Q: What is the target, and where does the binder sit on it?

A: It is a WG containing repeat-containing protein from Clostridia, possibly just one domain. The site spans several strands and neighbouring loops. All structures and binding outcomes here are computed predictions, not measurements.

Q: Here is the target: MITYTISDDTVLMVNNKQNDFRHNINRVVEIEGLLIVHTFDSIEKKGNIKMFEQPVNGVYAINASGVIEWNIKDIIHNEDMYTGILTDEKGNLVVNTFSGIAKIIDVKTKRIIGKLVTK

And here is the starting 92-residue minibinder: LNLLAGFDFVSEVVFTAEVGGYSVEIDAEVYRNDDGLVAIVVTLILRDLRSPNPPEEEEVTFHLFSDGGVIEDDGVRDFALDVARRTVAQLQ

Predicted structure:
């Protein structure tokens, strides 16, 4: 279990390392010894939410040392706006997209193992 | 895979807006699961007001998943309106 804290809504603190994603950290889940971080500027922070200014490829994997292991673009080579992360019943990462295709990812192998049309 | 498996309905915001030459019916539903994860599901029915014939309707659905609670109907409304704005922009 990786211990982390969030500072100023955008900074992930792990083991004296910090990562400023410059967008709000919307959700963090731990899968296969990695923190999977979804960034998205939510309504909750009050302010002018501009859907055109949301992060592209806003899903990251952070290891126990606080180092970015990968970004979702290393696995899914299309640019997309990600609207959620989930863990499925088998412990896989599910990434939900604005384009309407959710992807199921085996985090250990960094392979896409399924997809779901959501539109 | 059902993205909403284990989620229970919490609330709903329904309204209409004119966006970029479209009439958009907007239905934003809020759900929550046992772990406290929130899902906002936005359904849009878009009708092109510039069409000379009865406008063609298009239905589009979006999902947002967040650990933070959805705070208020006004916030859900603002989010859903921004979804509508982005959708209409993509149609142009």
């Amino acid at each position: 279990m990786i211990t982390y804290t969030i500072s100023d809504d955008t900074v992930l603190m792990v083991n004296n390392k910090q990562n400023d994603f410059r967008h709000n950290i919307n959700r963090v889940v731990e899968i296969e010894g990695l923190l999977i971080v979804h960034t998205f500027d939510s309504i909750e922070k009050k302010g002018n939410i501009k859907m055109f200014e949301q992060p592209v490829n806003g899903v990251y994997a952070i290891n126990a040392s606080g180092v970015i292991e990968w970004n979702i673009k290393d696995i899914i080579h299309n640019e997309d706006m990600y609207t959620g992360i989930l863990t499925d019943e088998k412990g896989n990462l599910v990434v939900n997209t604005f384009s309407g295709i959710a992807k199921i990812i085996d985090v250990k192998t960094k392979r896409i193992i399924g997809k779901l049309v959501t539109k | 895979l059902n993205l909403l498996a284990g989620f229970d309905f919490v609330s709903e915001v329904v309204f209409t807006a004119e966006v970029g030459g479209y009439s958009v019916e907007i239905d934003a539903e809020v759900y929550r699961n046992d772990d406290g994860l929130v899902a906002i599901v936005v359904t849009l029915i878009l009708r092109d007001l510039r069409s000379p014939n009865p406008p063609e309707e298009e239905e589009v659905t979006f999902h947002l998943f967040s650990d933070g609670g959805v705070i208020e109907d006004d916030g859900v409304r603002d989010f859903a309106l921004d979804v509508a704005r982005r959708t209409v922009a993509q149609l142009q």

The first design combines L1S and D67S. Binder Leu1 rests against target Val94, Ile104 and Leu116, while binder Asp67 forms a salt bridge with target Arg27. Is it at least as good as the start?

A: No, it is predicted to fall far short, with no reliable bound arrangement. Losing either the hydrophobic contact or the charge pair could be responsible.

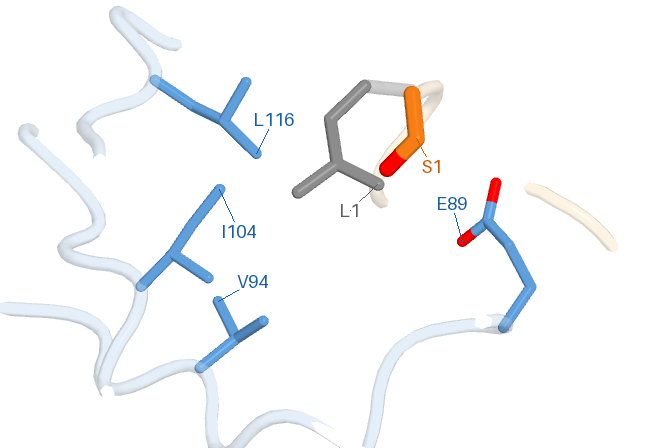
The L1S edit, with the old side chain gray, the new one orange, and target Val94, Ile104 and Leu116 blue. Throughout, dashed lines are the polar contacts of just the one model drawn; only those that persist from model to model count as bonds in the text.

Q: Binder Leu3, in a loop, touches target Leu116 and Thr118. Would you expect L3S to help?

A: No, it should hinder engagement severely. No convincing complex emerges, probably because serine is too small and polar to cover that patch.

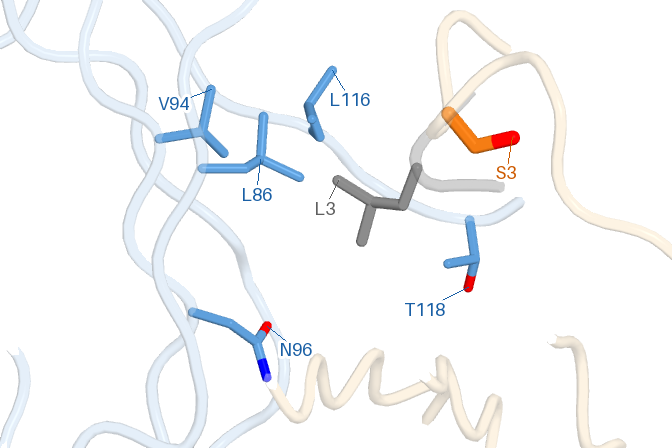
L3S beside target Leu86, Leu116 and Thr118.

Q: Ser66, on the binder's fourth strand, hydrogen-bonds to target Asn26. Does S66D hold on as well?

A: No, its predicted hold is far weaker, and its placement becomes uncertain. A negative charge may be unwelcome near target Glu44.

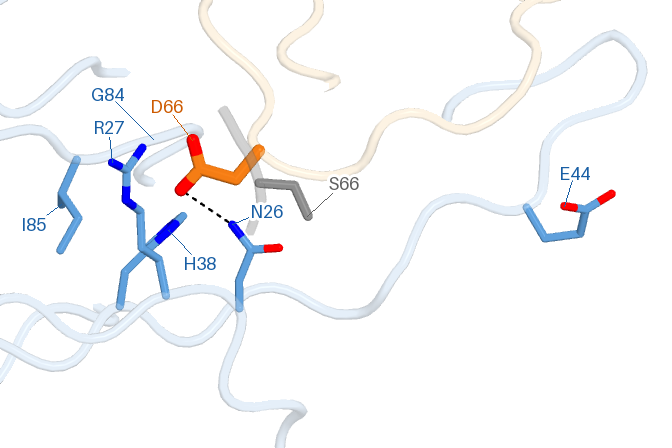
S66D with target Asn26, Arg27 and Glu44.

Q: L3I changes the binder's contact with target Leu116 and Thr118, and Q90Y replaces a helix glutamine that grazes target Phe98. Does the pair match the start?

A: No, it is predicted to fall short. Binder Ile3 keeps both partners and adds target Leu86, while binder Tyr90 finds no lasting partner. Binder His63 gains target Thr118, but binder Leu1 and Val60 lose target Ile104 and Lys119, respectively. Packing may have shifted, though neither edit can be singled out.

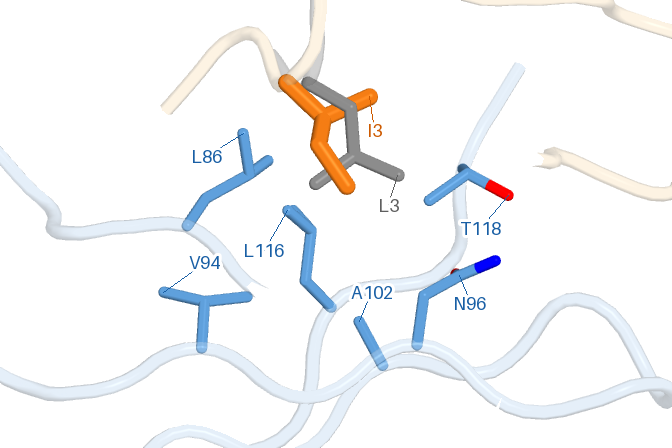
L3I among target Leu86, Leu116 and Thr118.

Q: In a binder loop, Asp67 pairs with target Arg27 and Ile71 leans on target Glu44. Would D67E with I71P help?

A: Yes, it should help, and this becomes the best design so far. Glu67 keeps the salt bridge and Pro71 meets target Ile43. Binder Asp82 gains target Lys50, while binder Gly69 loses its backbone hydrogen bond to Glu44. Proline may steady the loop, or glutamate may reach Arg27 more comfortably. Both edits carry forward.

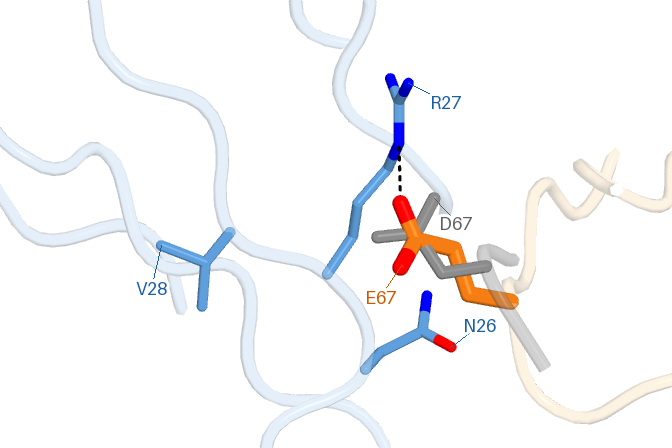
D67E near target Asn26, Arg27 and Val28.

Q: On that background, S66Y replaces the serine bonded to target Asn26. Does the binder still hold on as well?

A: Yes, about as well in the prediction. Tyr66 only brushes target Asn26 and Glu44. Binder Thr61 gains target Lys119, while binder Phe79 and Asp82 lose target Phe40 and Lys50, respectively. The serine's hydrogen bond seems dispensable, but the edit is not kept.

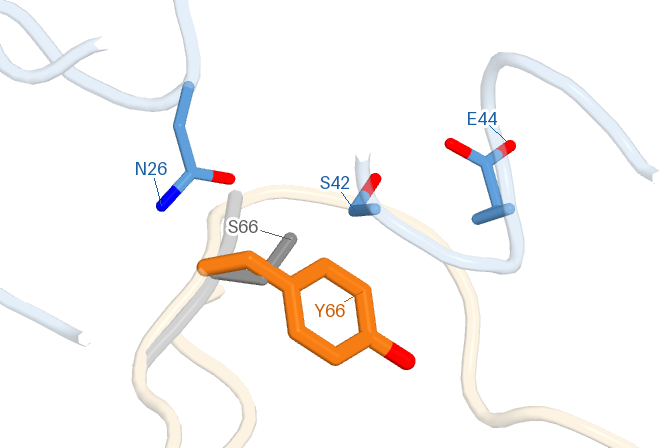
S66Y with target Asn26, Ser42 and Glu44.

Q: Ala89, on the binder's helix, touches target Phe52. I need something at least as good as the best design so far. Does A89S clear that bar?

A: Yes, it is predicted to match it. Serine keeps the contact, presumably because it is similarly small. Alanine stays.

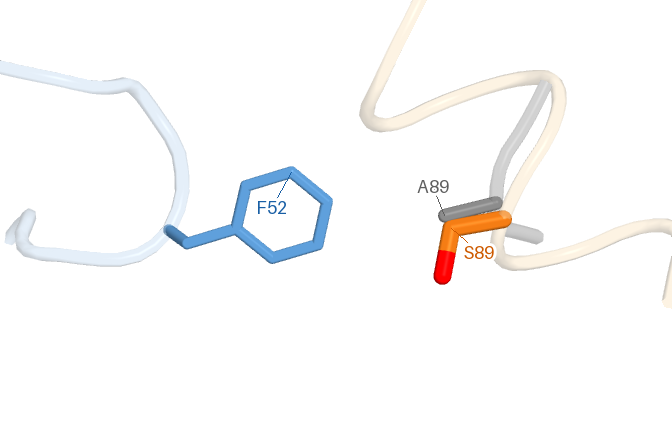
A89S beside target Phe52.

Q: Asp82, on the same helix, touches target Lys50 and Met51 and hydrogen-bonds to the Met51 backbone. Would D82N help?

A: No, predicted engagement seems unaffected, so aspartate stays. Asn82 still touches Met51 and bonds to the backbone of target Ile49 instead. Hydrogen bonding to this loop may matter more than charge.

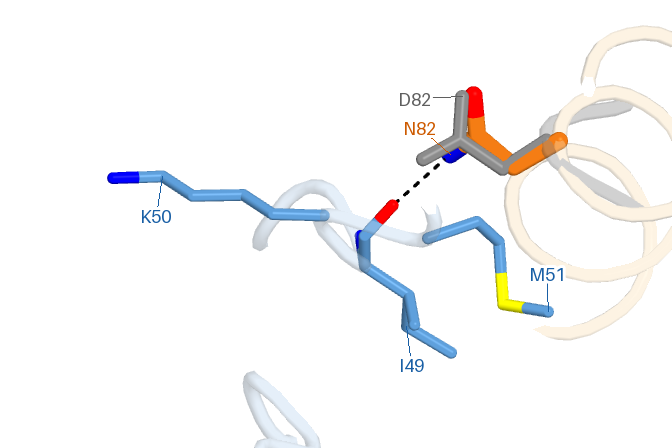
D82N with target Ile49, Lys50 and Met51.

Q: Binder Arg86, also helical, bonds to the backbone of target Met51 and lies against Met51, Phe52, Met81 and Phe98. Does R86Y hold on as well?

A: Yes, and it is predicted to hold better. Tyr86 keeps those neighbours without the hydrogen bond, although binder Phe79 and Asp82 lose target Phe40 and Lys50. An aromatic ring probably suits this greasy patch better than a charged group. R86Y joins the best design so far.

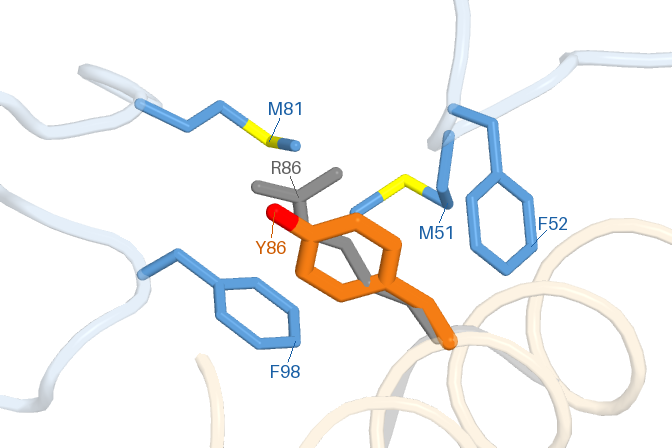
R86Y among target Met51, Phe52, Met81 and Phe98.

Q: Val83, on the binder's helix, touches target Met51. Does V83T meet the new standard?

A: Yes, it is predicted to draw level, though it is not adopted. Thr83 only skims target Met51 and Phe98. Its valine-like size and shape may explain the tolerance.

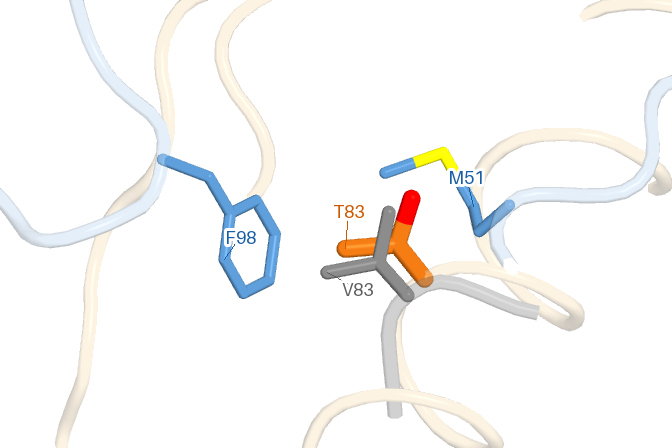
V83T near target Met51 and Phe98.

Q: Binder Phe65 makes backbone hydrogen bonds to target Asn26 and Thr83 and covers target Gly84, Leu86 and Asn96. Its strand neighbour Ser66 also bonds to Asn26. Would F65W with S66M help?

A: No, it should hinder engagement. Trp65 keeps those contacts and adds target Ile85, while Met66 merely grazes target Asn26, Ser42 and Ile43. The combined bulk may fit poorly, but the contacts give no clear cause.

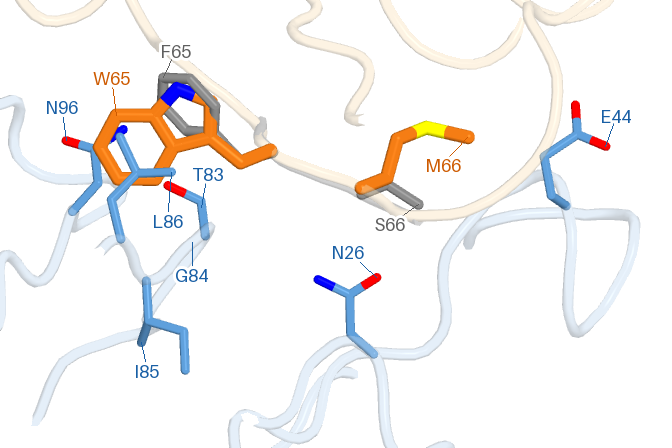
F65W and S66M with target Asn26, Thr83, Gly84, Ile85, Leu86 and Asn96.

Q: Leu64, on that binder strand, sits against target Phe40 and Thr83. Does L64F keep its hold?

A: Yes, and the predicted hold improves. Phe64 retains both partners and reaches target Met51 and Phe98, though binder Ser66 loses its bond to target Asn26. The ring likely fills space in the hydrophobic patch that binder Tyr86 also touches. L64F joins the best design so far.

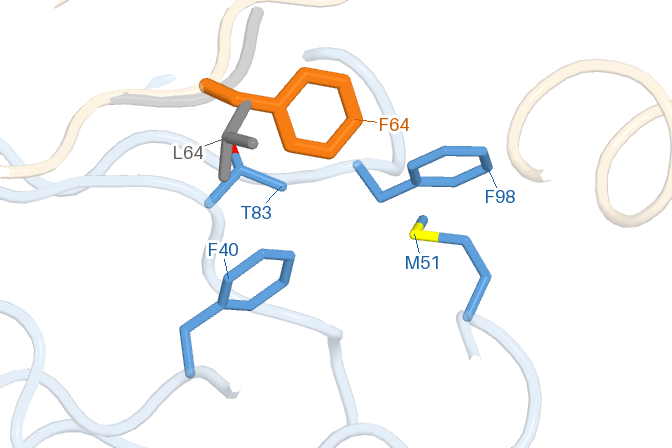
L64F among target Phe40, Met51, Thr83 and Phe98.

Q: Binder Asp82 now touches target Met51 and bonds to its backbone. Does D82Y clear the bar?

A: No, it is predicted to fall short. Tyr82 still touches Met51, and binder Phe79 regains target Phe40, but the hydrogen bond is gone, which may be the cost.

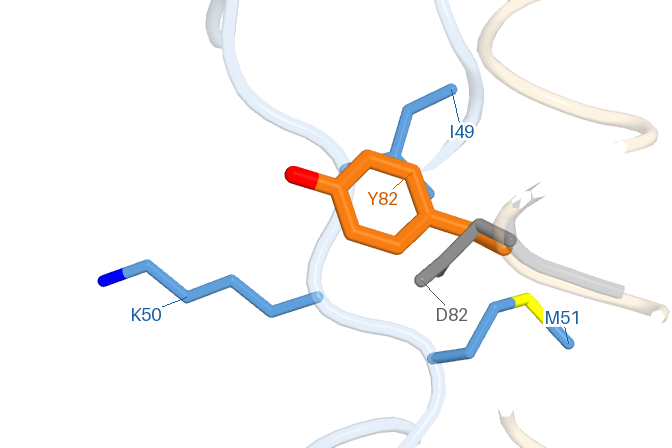
D82Y beside target Ile49, Lys50 and Met51.

Q: Would D82I, replacing that same Met51-bonded aspartate, help?

A: No, it should hinder engagement. Ile82 touches Met51 without the bond, and binder Phe79 and Val83 lose target Ile49 and Met51, respectively. Since asparagine is tolerated, this position seems to prefer a compact polar group that can bond to the target's backbone.

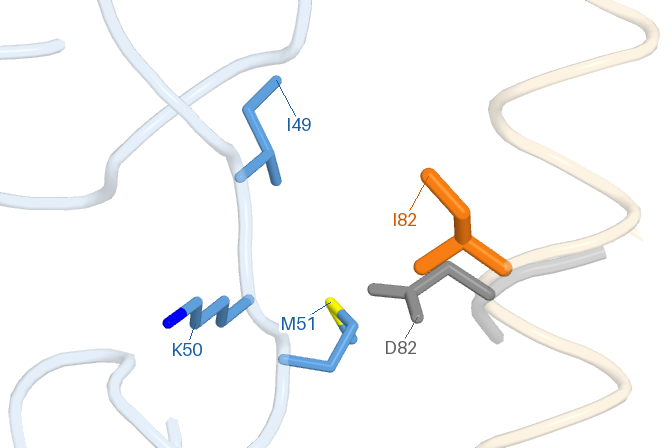
D82I beside target Ile49, Lys50 and Met51.

Q: Binder Val83 rests on target Met51. Does V83W hold on as well?

A: No, its predicted hold is much weaker. Trp83 reaches target Met51, Met81 and Phe98, binder Gln90 gains Phe98, and binder Ser66 bonds to target Asn26 again. However, binder Phe64 loses Met51 and Phe98, suggesting that tryptophan crowds out a better-fitting ring.

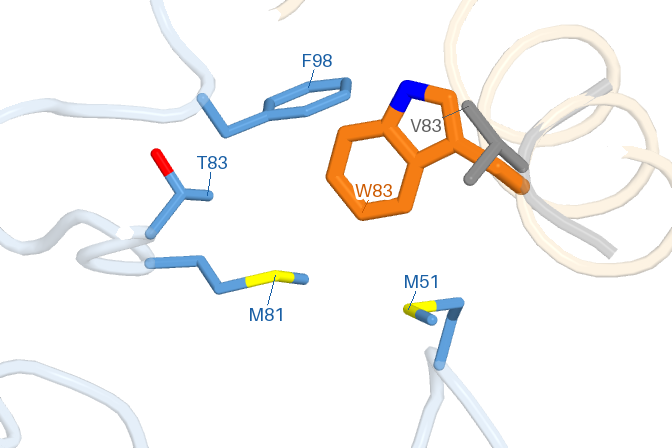
V83W among target Met51, Met81, Thr83 and Phe98.

Q: Arg85, on the binder's helix, only brushes target Phe52. Does R85Y measure up to the best design so far?

A: Yes, it is predicted to match it, without replacing it. Tyr85 makes the same glancing contact, and binder Val60 loses target Lys119. The position is probably too peripheral to matter much.

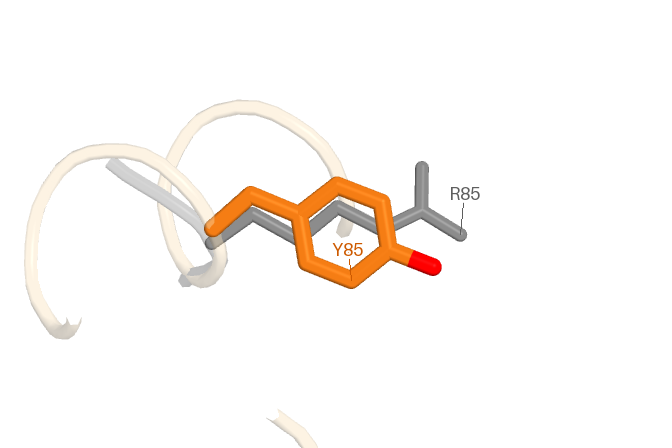
R85Y, with no target residue close enough to draw.

Q: Glu72, in a binder loop, has no consistent contact with the target. Would E72R help?

A: No, predicted engagement seems unchanged. Arg72 finds no steady partner either, which likely explains why reversing the charge does so little. Glutamate stays.

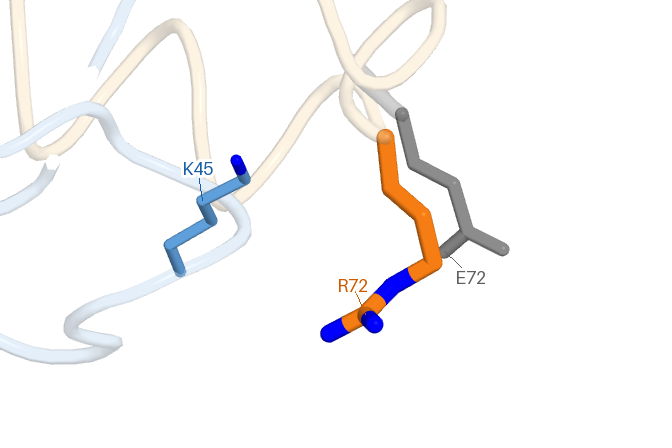
E72R with target Lys45.

Q: Binder Tyr86 lies against target Met51, Phe52, Met81 and Phe98. Does Y86H still hold on as well?

A: Yes, about as well by prediction. His86 keeps all but Met81. Binder Leu3 and Pro71 gain target Leu86 and Glu44, binder Asp82 trades packing on target Met51 for Lys50, and binder Ala89 loses target Phe52. A smaller ring apparently suffices, but tyrosine stays.

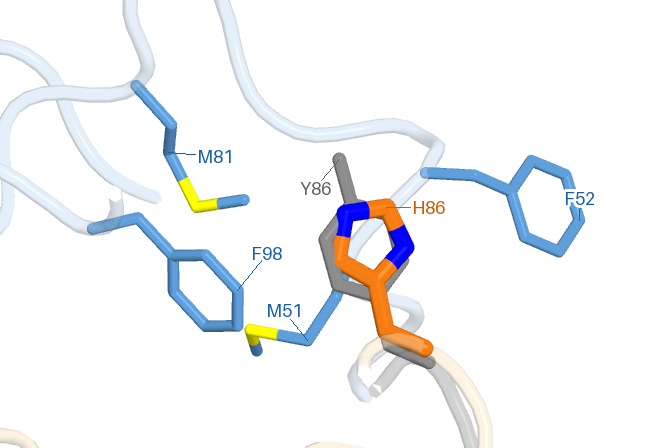
Y86H among target Met51, Phe52, Met81 and Phe98.

Q: V83Q replaces the binder valine resting on target Met51. Does it clear the bar?

A: No, it is predicted to fall far short. Gln83 touches target Phe98 instead, and binder Asp82 also stops packing against Met51. Given the threonine and tryptophan results, this spot probably has room only for a compact side chain.

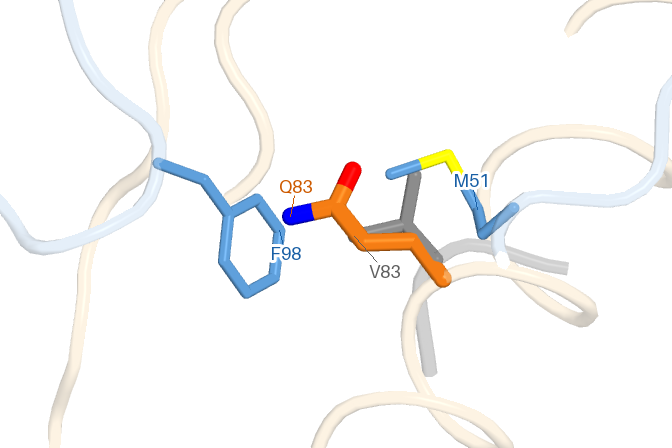
V83Q near target Met51 and Phe98.

Q: Which design is best overall?

A: The one carrying L64F, D67E, I71P and R86Y. It is predicted to bind far better than the start, with a confidently modelled interface. Its sequence is: LNLLAGFDFVSEVVFTAEVGGYSVEIDAEVYRNDDGLVAIVVTLILRDLRSPNPPEEEEVTFHFFSEGGVPEDDGVRDFALDVARYTVAQLQ

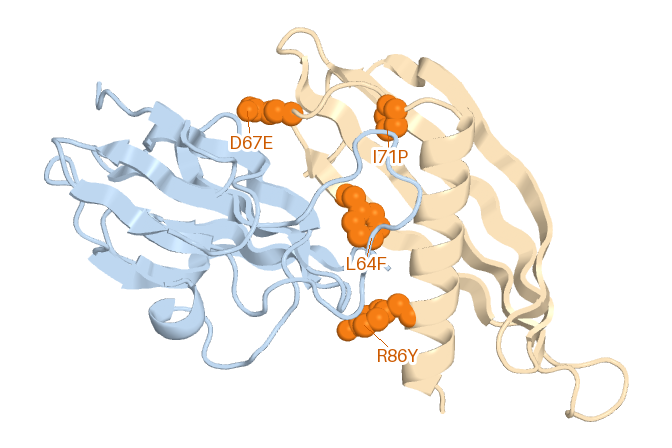
The whole final complex, with the target pale blue, the binder pale orange, and side chains that differ from the start as orange spheres.

Q: What does this target want from a binder?

A: The predictions favor a binder strand anchored by backbone hydrogen bonds from His63 and Phe65 to target Thr83, beside aromatic rings at binder positions 64 and 86 that together cover target Phe40, Met51, Phe52, Met81 and Phe98. On the binder's helix, they favor a compact residue at 83 and a small hydrogen-bonding one at 82. In its loops, they favor leucines at 1 and 3 around target Leu116, and Glu67 facing target Arg27 together with Pro71 against target Ile43.

Binder positions 72, 85 and 89 appear to tolerate the edits tried. The predictions argue against serine at 3, negative charge at 66, large hydrophobic residues at 82, and long or bulky ones at 83, even when these make new contacts.